# Designing a minibinder against bacterial archease

Target, archease: MKNFEVLEHTADIGGRVYGRDVIELFLNAAELLYYLAGVKYAGEGKTAKIELTSLTMEELLVKFLNELIYYMEMEKMGGKITRLSIGKKKEGLNLLCEMTGKSISVEREIKAATYHNLRIAEEEKGTFVSEIIFDI

Starting binder: MEREEREVSLDDLDPDVREIVEKVLELYPDEPDAEVNLRLNFKEGGLIKVGRLRIKIENGEVKIFLLN

In silico complex, binder last:
């Protein structure tokens, strides 16, 4: 199973992301984001922590990607996710992410991940898929 | 794909992994039922380790599983 594939569009960019579970889907979505932005690594690493809540998994994915976009654009930081947890409880979902990032530059500015037609589906047992579109 | 699971106690975990699990559990105070999936990728002494854990809270009781 491939991690992702790029979907070509005229005005927006995006891709289809795959995972054997939702955690892997989120990790591969982050890799798609970095690939589309054309990230180049330049400097020493630093650590960032992300904590998020949501009511749905789709909302959590968009929030997660938008946090990564924030670090890319405002902090000039991106890199390897070293810890990722996603938990479900009665009240909703929680995400905890820790990454060791590097100073980066990008070839393309990405403004946001969008909710446009966003759905996380299990197409068959052990295959999660989502199509993600970014604003540029 | 869910493969083999092995139930462990907090004391069975490496100290670094145990600290991470305890921090994750702080996000679920007094929850009667919850499920948390955790992926760890980190360097330790020049090695990159990948670990998958599932934490279940059932009737307030915490159970921890290592996944294959």
């Amino acid at each position: 199973m491939k991690n992702f594939e790029v979907l070509e569009h005229t005005a927006d960019i995006g891709g289809r992301v795959y995972g054997r579970d939702v955690i892997e889907l989120f990790l591969n979505a982050a890799e798609l984001l970095y690939y589309l932005a054309g990230v180049k690594y330049a400097g020493e690493g630093k650590t960032a922590k992300i904590e998020l809540t949501s009511l749905t998994m789709e909302e959590l994915l968009v929030k997660f990607l938008n946090e990564l976009i924030y670090y890319m654009e405002m902090e000039k930081m991106g890199g390897k996710i070293t810890r990722l947890s996603i938990g479900k409880k009665k009240e909703g979902l929680n995400l905890l992410c820790e990454m060791t990032g590097k100073s980066i530059s990008v070839e393309r500015e990405i403004k946001a991940a969008t909710y446009h037609n966003l759905r996380i589906a299990e197409e068959e047992k052990g295959t999660f898929v989502s199509e993600i579109i970014f604003d540029i | 794909m869910e493969r083999e699971e092995r139930e462990v106690s907090l004391d069975d975990l490496d100290p670094d992994v145990r600290e991470i699990v305890e921090k994750v559990l702080e996000l679920y105070p007094d929850e009667p039922d919850a499920e948390v999936n955790l992926r760890l990728n980190f360097k330790e002494g020049g090695l990159i380790k990948v670990g998958r854990l599932r934490i279940k809270i059932e009737n307030g009781e915490v159970k921890i599983f290592l996944l294959n």

Every structure and effect described here is a computer prediction, and no binding was measured.

## Helix 1 and the loop after it

The starting binder is the first baseline. Its loop residue Y28 rests against target G87 and K89. Is the Y28->F design predicted to bind more strongly than the baseline?

No, far more weakly. The model cannot place it reliably on the target. Phenylalanine lacks only the hydroxyl, so that group may matter, although the contacts do not show how.

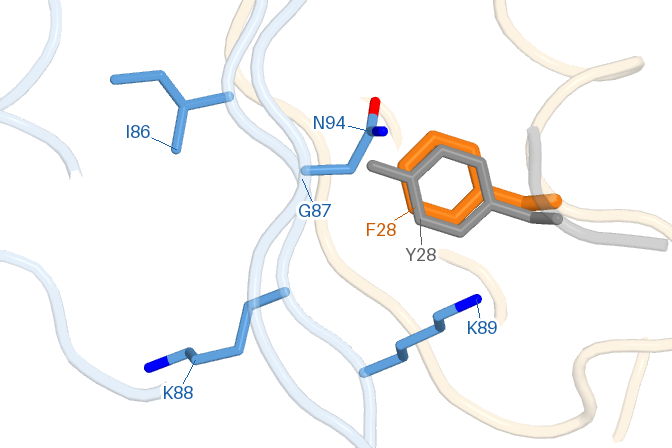
Y28->F near target G87, K89 and N94, with the old side chain gray, the new one orange and target residues blue. Dashes in these pictures mark polar contacts in a single prediction; the text counts only contacts that most of the models share.

Binder L27 touches target L96, loop residue E31 touches target K89, and N41 in strand 2 contacts target K80 and hydrogen-bonds to the target T82 backbone. Could L27->E, E31->M and N41->H together weaken the interaction?

Yes, a large loss is predicted, with no dependable pose. A charge beside a leucine could be costly, but the blame cannot be divided.

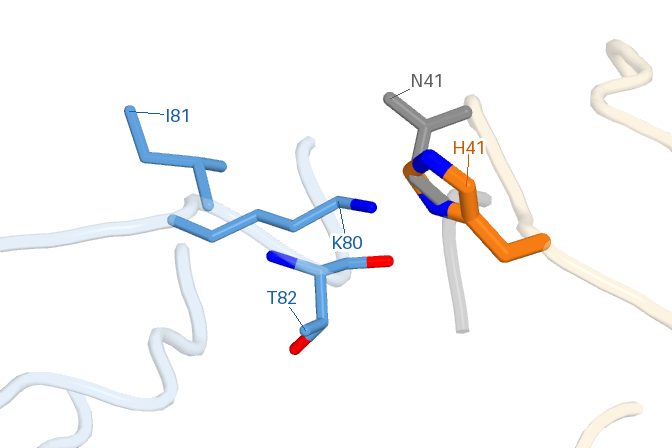
N41->H, overlaid on the baseline pose, near target K80, I81 and T82.

## The second strand

Binder E35, N37 and R39 form backbone hydrogen bonds with target K88, I86 and L84, respectively, pairing the two strands. How do E35->N, N37->R and R39->K change predicted affinity?

They probably lower it sharply, and the binding arrangement becomes uncertain. The strand gains positive charge, which may suit this lysine-rich target edge poorly.

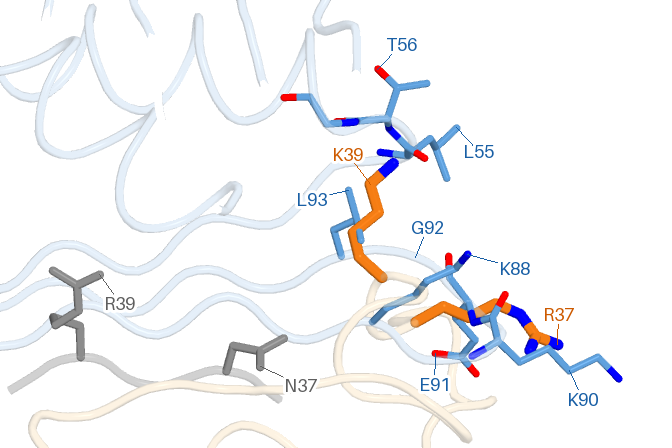
R39->K and N37->R, overlaid on the baseline pose, with target M57, K88, K90 and E91.

Binder N37 bonds to target I86 through its backbone. Is the N37->P design expected to be a stronger binder?

No, a weaker one, without a trustworthy pose. Proline has no backbone NH to donate and fits strands badly, so it plausibly disrupts the pairing.

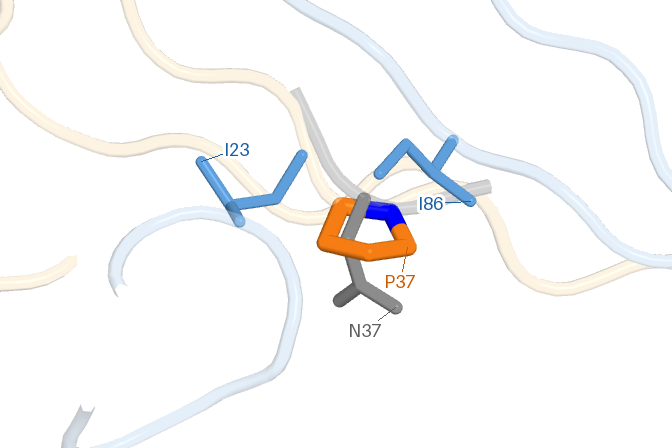
N37->P beside target I23 and I86.

## Side chains along the target's edge

Binder L27 meets target L96, while A34, early in strand 2, meets target K89. Could L27->D with A34->Y weaken the interaction?

Yes, the prediction is much weaker, and no convincing complex emerges. Aspartate, like glutamate earlier, is a poor partner for leucine, but the bulky tyrosine could equally be responsible.

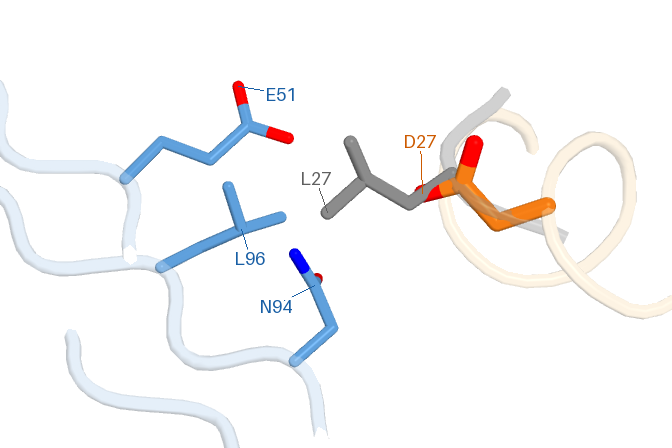
L27->D near target E51, N94 and L96.

Binder K23 in helix 1 lies near the like-charged target K49. On strand 2, L40 leans on target R83 and F42 grazes target T82. How do K23->L, L40->M and F42->G change modelled affinity?

They probably reduce it greatly, leaving the pose unresolved. Any relief from repulsion may be outweighed by a flexible glycine loosening the strand.

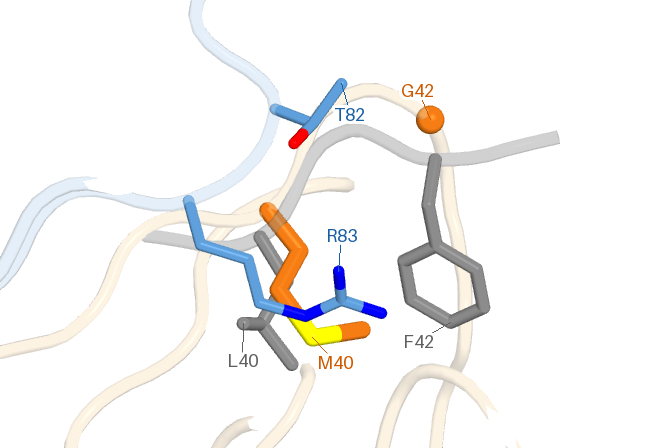
L40->M and F42->G beside target T82 and R83.

Binder Y28 contacts target G87 and K89, and N37 pairs with target I86. Is the design with Y28->W and N37->R predicted to bind better?

No, much worse, and its placement is unreliable. Tryptophan may crowd the site, or arginine may add unwelcome charge.

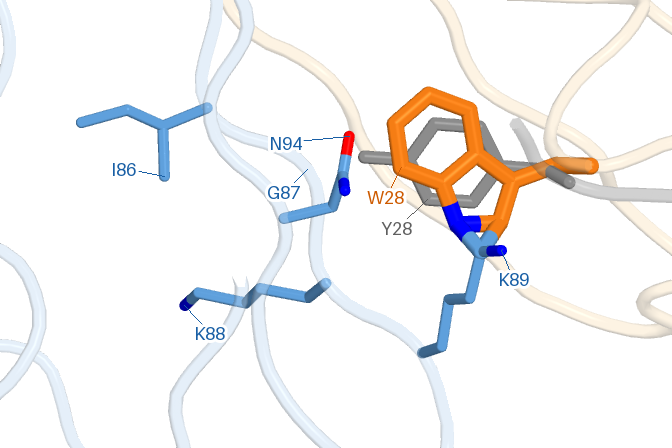
Y28->W near target G87, K89 and N94.

Binder Y28 sits against target G87 and K89, whereas F42 only brushes target T82. Could Y28->F with F42->L weaken the interaction?

Yes, it likely does, again with no settled pose. The predicted loss is smaller than for Y28->F alone, but the contacts offer no explanation.

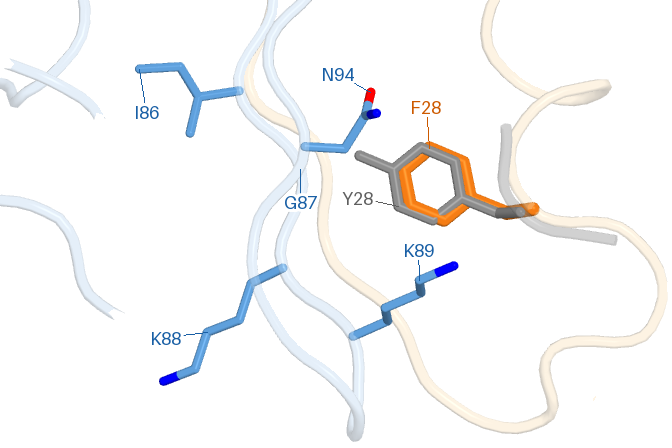
Y28->F with target I86, G87, K88, K89 and N94.

## The middle of the interface

Binder R39 lies against target I23 and L27 and bonds to the target L84 backbone. How does R39->V change predicted affinity?

It probably raises it greatly, and this design becomes the baseline. V39 keeps the same contacts. Elsewhere, binder E2 gains a salt bridge with target K125 and R3 reaches target R20, while R52 loses its bridge to target D21. Valine favors strands and is nonpolar, so it likely suits this hydrophobic patch better than a long, charged arginine.

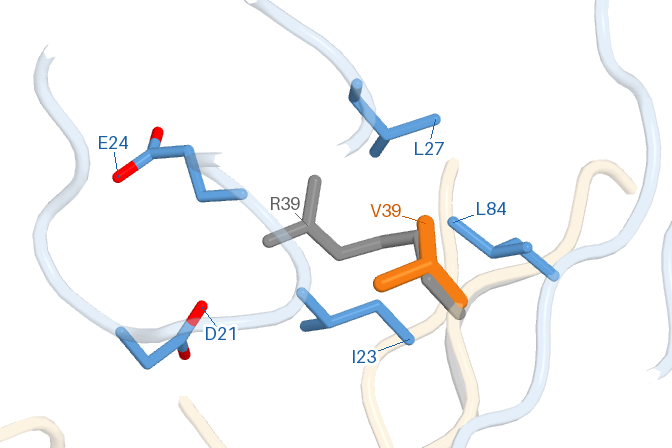
R39->V among target D21, I23, E24, L27 and L84.

Binder I20 in helix 1 touches target R83, E31 now forms a salt bridge with target K89, and V36 covers target G87. Is the design with I20->L, E31->Y and V36->G predicted to bind more strongly?

No, far more weakly, with no credible pose. Tyrosine cannot make the salt bridge and glycine removes a packing side chain, so either could contribute.

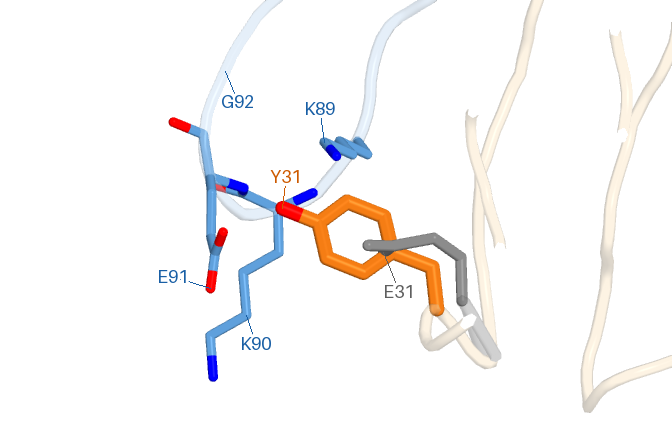
E31->Y, overlaid on the baseline pose, near target K89, K90 and E91.

Binder E31 and A34 both contact target K89, and L38 in strand 2 contacts target S85. Could E31->M, A34->L and L38->H weaken the interaction?

Yes, a steep drop is expected, and the model finds no firm placement. Lost charge pairing, added bulk and a more polar residue at 38 are all possible causes.

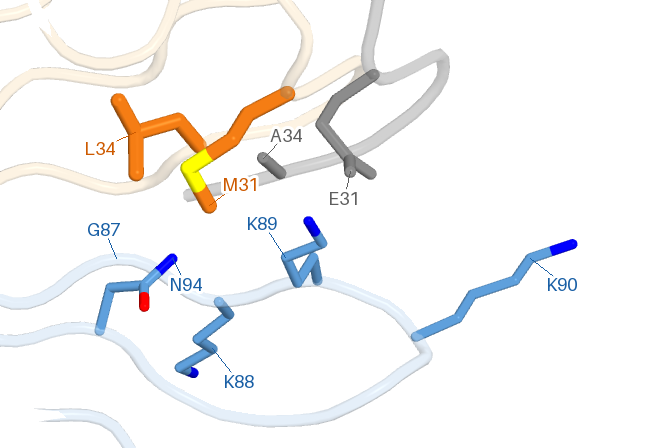
E31->M and A34->L near target K88, K89 and K90.

Binder V36 rests on target G87. How does V36->I change computed affinity?

It probably leaves it about the same, so the baseline stays. I36 keeps the contact, although binder E31 loses its bridge to target K89. Both side chains are beta-branched and nonpolar, and the extra carbon seems to add little.

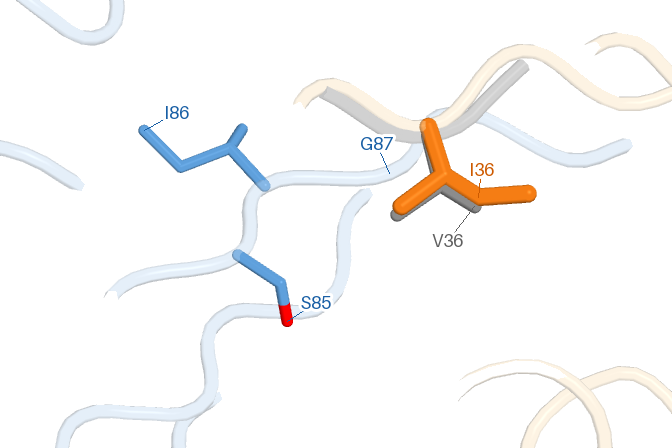
V36->I beside target S85, I86 and G87.

Binder V24 in helix 1 touches target S85. On strand 2, D33 skims target K88 to K90, and N37 contacts target I23 while pairing with target I86. Is the design with V24->E, D33->E and N37->L predicted to be a stronger binder?

Yes, and it becomes the baseline. Binder E24 forms a salt bridge with target R83 and a hydrogen bond to target S85. L37 keeps the backbone pairing and touches target D21 and I23, while E33 stays marginal. Binder R52 regains its bridge to target D21, though the E31 bridge and A34 contact with target K89 disappear. Charge pairing at 24 and nonpolar packing at 37 are both plausible benefits, but neither is isolated.

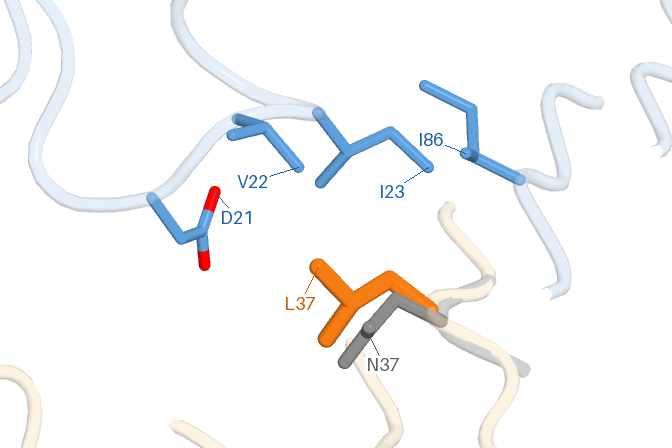
N37->L near target D21, V22, I23 and I86.

## The N-terminus and its surroundings

Binder M1 barely reaches target R20 and G126, and loop residue S9 has no lasting target contact. Could M1->Q with S9->T weaken the interaction?

Unlikely; the pair is predicted to strengthen it, and both mutations join the baseline. Q1 makes hydrogen bonds involving the backbone with target R20 and G126, while T9 stays out of contact. A better-anchored terminus is a reasonable explanation, though T9 could act indirectly.

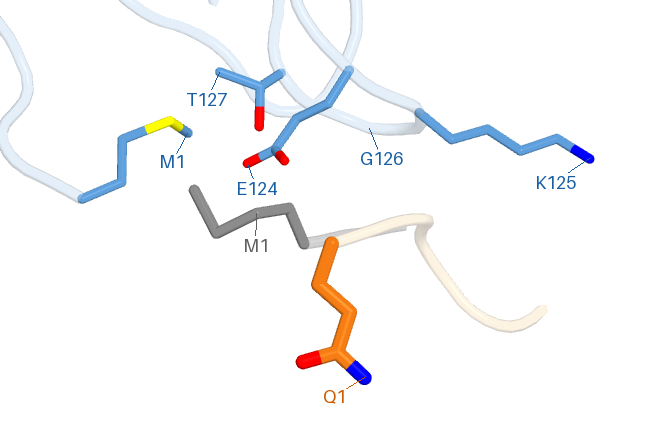
M1->Q near target E124, K125, G126 and T127.

Binder loop residue P32 makes no steady target contact, V36 covers target G87, and R52 in strand 3 bridges to target D21. How do P32->E, V36->I and R52->L change predicted affinity?

They probably lower it. I36 keeps its contact and E32 finds none, while L52 only grazes target D21 and I23. Binder Q1, L37 and N41 also lose contacts with target R20, D21 and K80, respectively. Since V36->I was neutral earlier, suspicion falls on the lost bridge or a loop loosened without its proline.

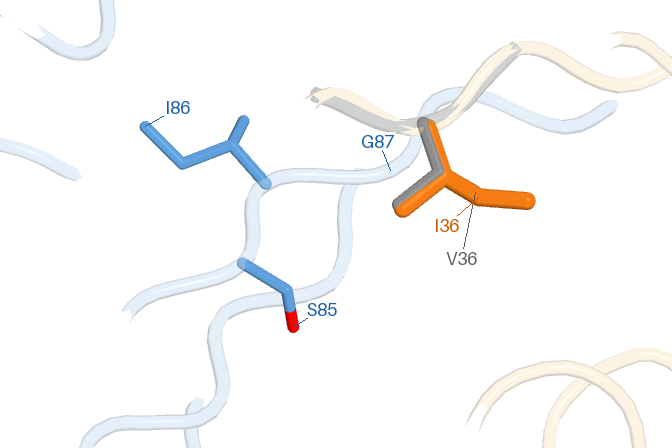
V36->I with target S85, I86 and G87.

Binder Q1 bonds to target R20 and G126, while E33 lightly touches target K89 and K90, and F42 target T82. Is the design with Q1->N, E33->F and F42->D expected to bind more strongly?

No, much more weakly, and its pose is uncertain. Aspartate at 42 might destabilize the binder's own fold, but the contacts cannot settle the cause.

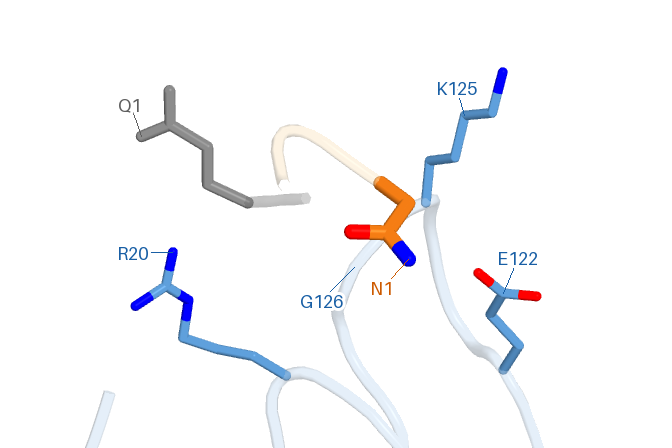
Q1->N, overlaid on the baseline pose, near target R20, K125 and G126.

Binder I20 lies on target R83 and L38 on target S85. Could I20->V with L38->V weaken the interaction?

Yes, the model suggests so. Both valines keep their partners, but binder N41 loses target K80 and R52 loses its bridge to target D21. Shorter side chains may subtly shift how the binder sits.

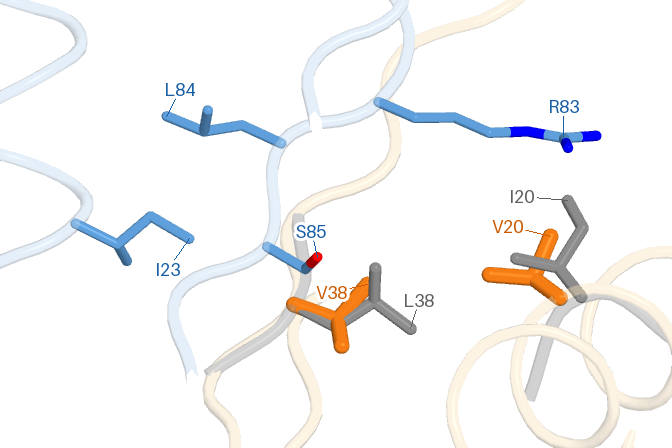
L38->V and I20->V near target R83, L84 and S85.

Binder Q1 hydrogen-bonds to target R20 and G126. How does Q1->S change predicted affinity?

It probably changes little, and Q1 is retained. S1 only brushes target R20 and K125 to T127. Those hydrogen bonds therefore appear dispensable, which weakens the anchoring explanation for the earlier gain.

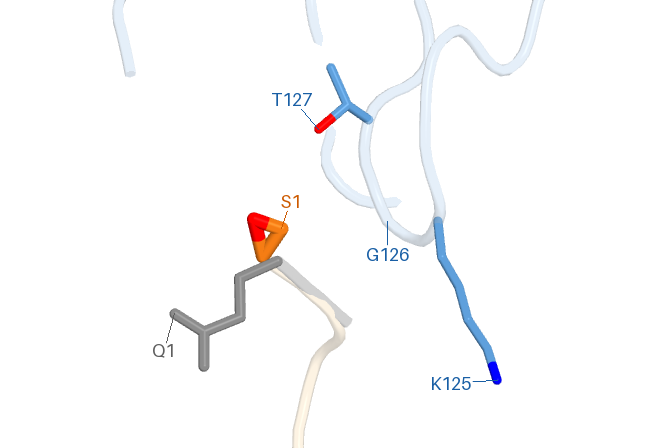
Q1->S beside target K125, G126 and T127.

Binder R6 in strand 1 has no persistent target contact, and I20 meets target R83. Is the design with R6->E and I20->V predicted to be a stronger binder?

No, a weaker one. V20 keeps its contact and E6 makes none. Binder Q1 loses its bond to target R20, and E2 loses target K125. Binder N68 gains a hydrogen bond to target R20, but R52 comes near that same positive charge. The charge reversal may displace the terminus, although I20->V also appeared in another weakened design.

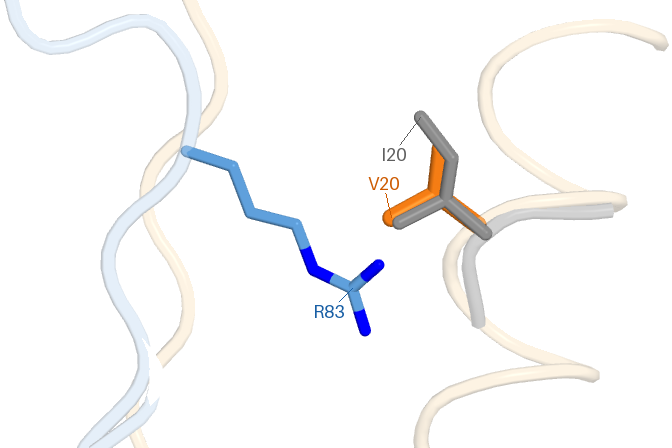
I20->V beside target R83.

## What the target asks of a binder

The best design carries M1->Q, S9->T, V24->E, D33->E, N37->L and R39->V. It is predicted to bind far better than the start, with a confidently modelled interface.

Its sequence: QEREEREVTLDDLDPDVREIVEKELELYPDEPEAEVLLVLNFKEGGLIKVGRLRIKIENGEVKIFLLN

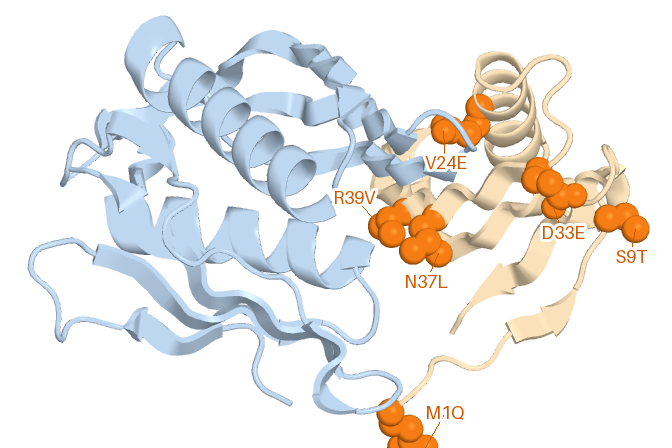
The final complex, with the target pale blue, the binder pale orange and side chains that differ from the start as orange spheres.

The predictions favor a binder strand whose positions 35, 37, 39 and 41 pair with the backbones of target K88, I86, L84 and T82. The clearest side-chain preference is valine over arginine at binder 39, against target I23 and L27. Leucine suits position 37, and either valine or isoleucine fits 36.

Around that strand, the favored design pairs opposite charges: binder E24 with target R83, E2 with target K125, R3 with target D21 and E24, and R52 with target D21. It keeps binder Y28 against target K89, while position 1 accepts glutamine or serine.

The predictions disfavor proline at binder 37 and phenylalanine at 28. More tentatively, because these mutations came only in groups, they argue against glycine or added positive charge in the pairing strand, acidic residues at binder 27, nonpolar or aromatic replacements for E31, and shortening I20 or L38.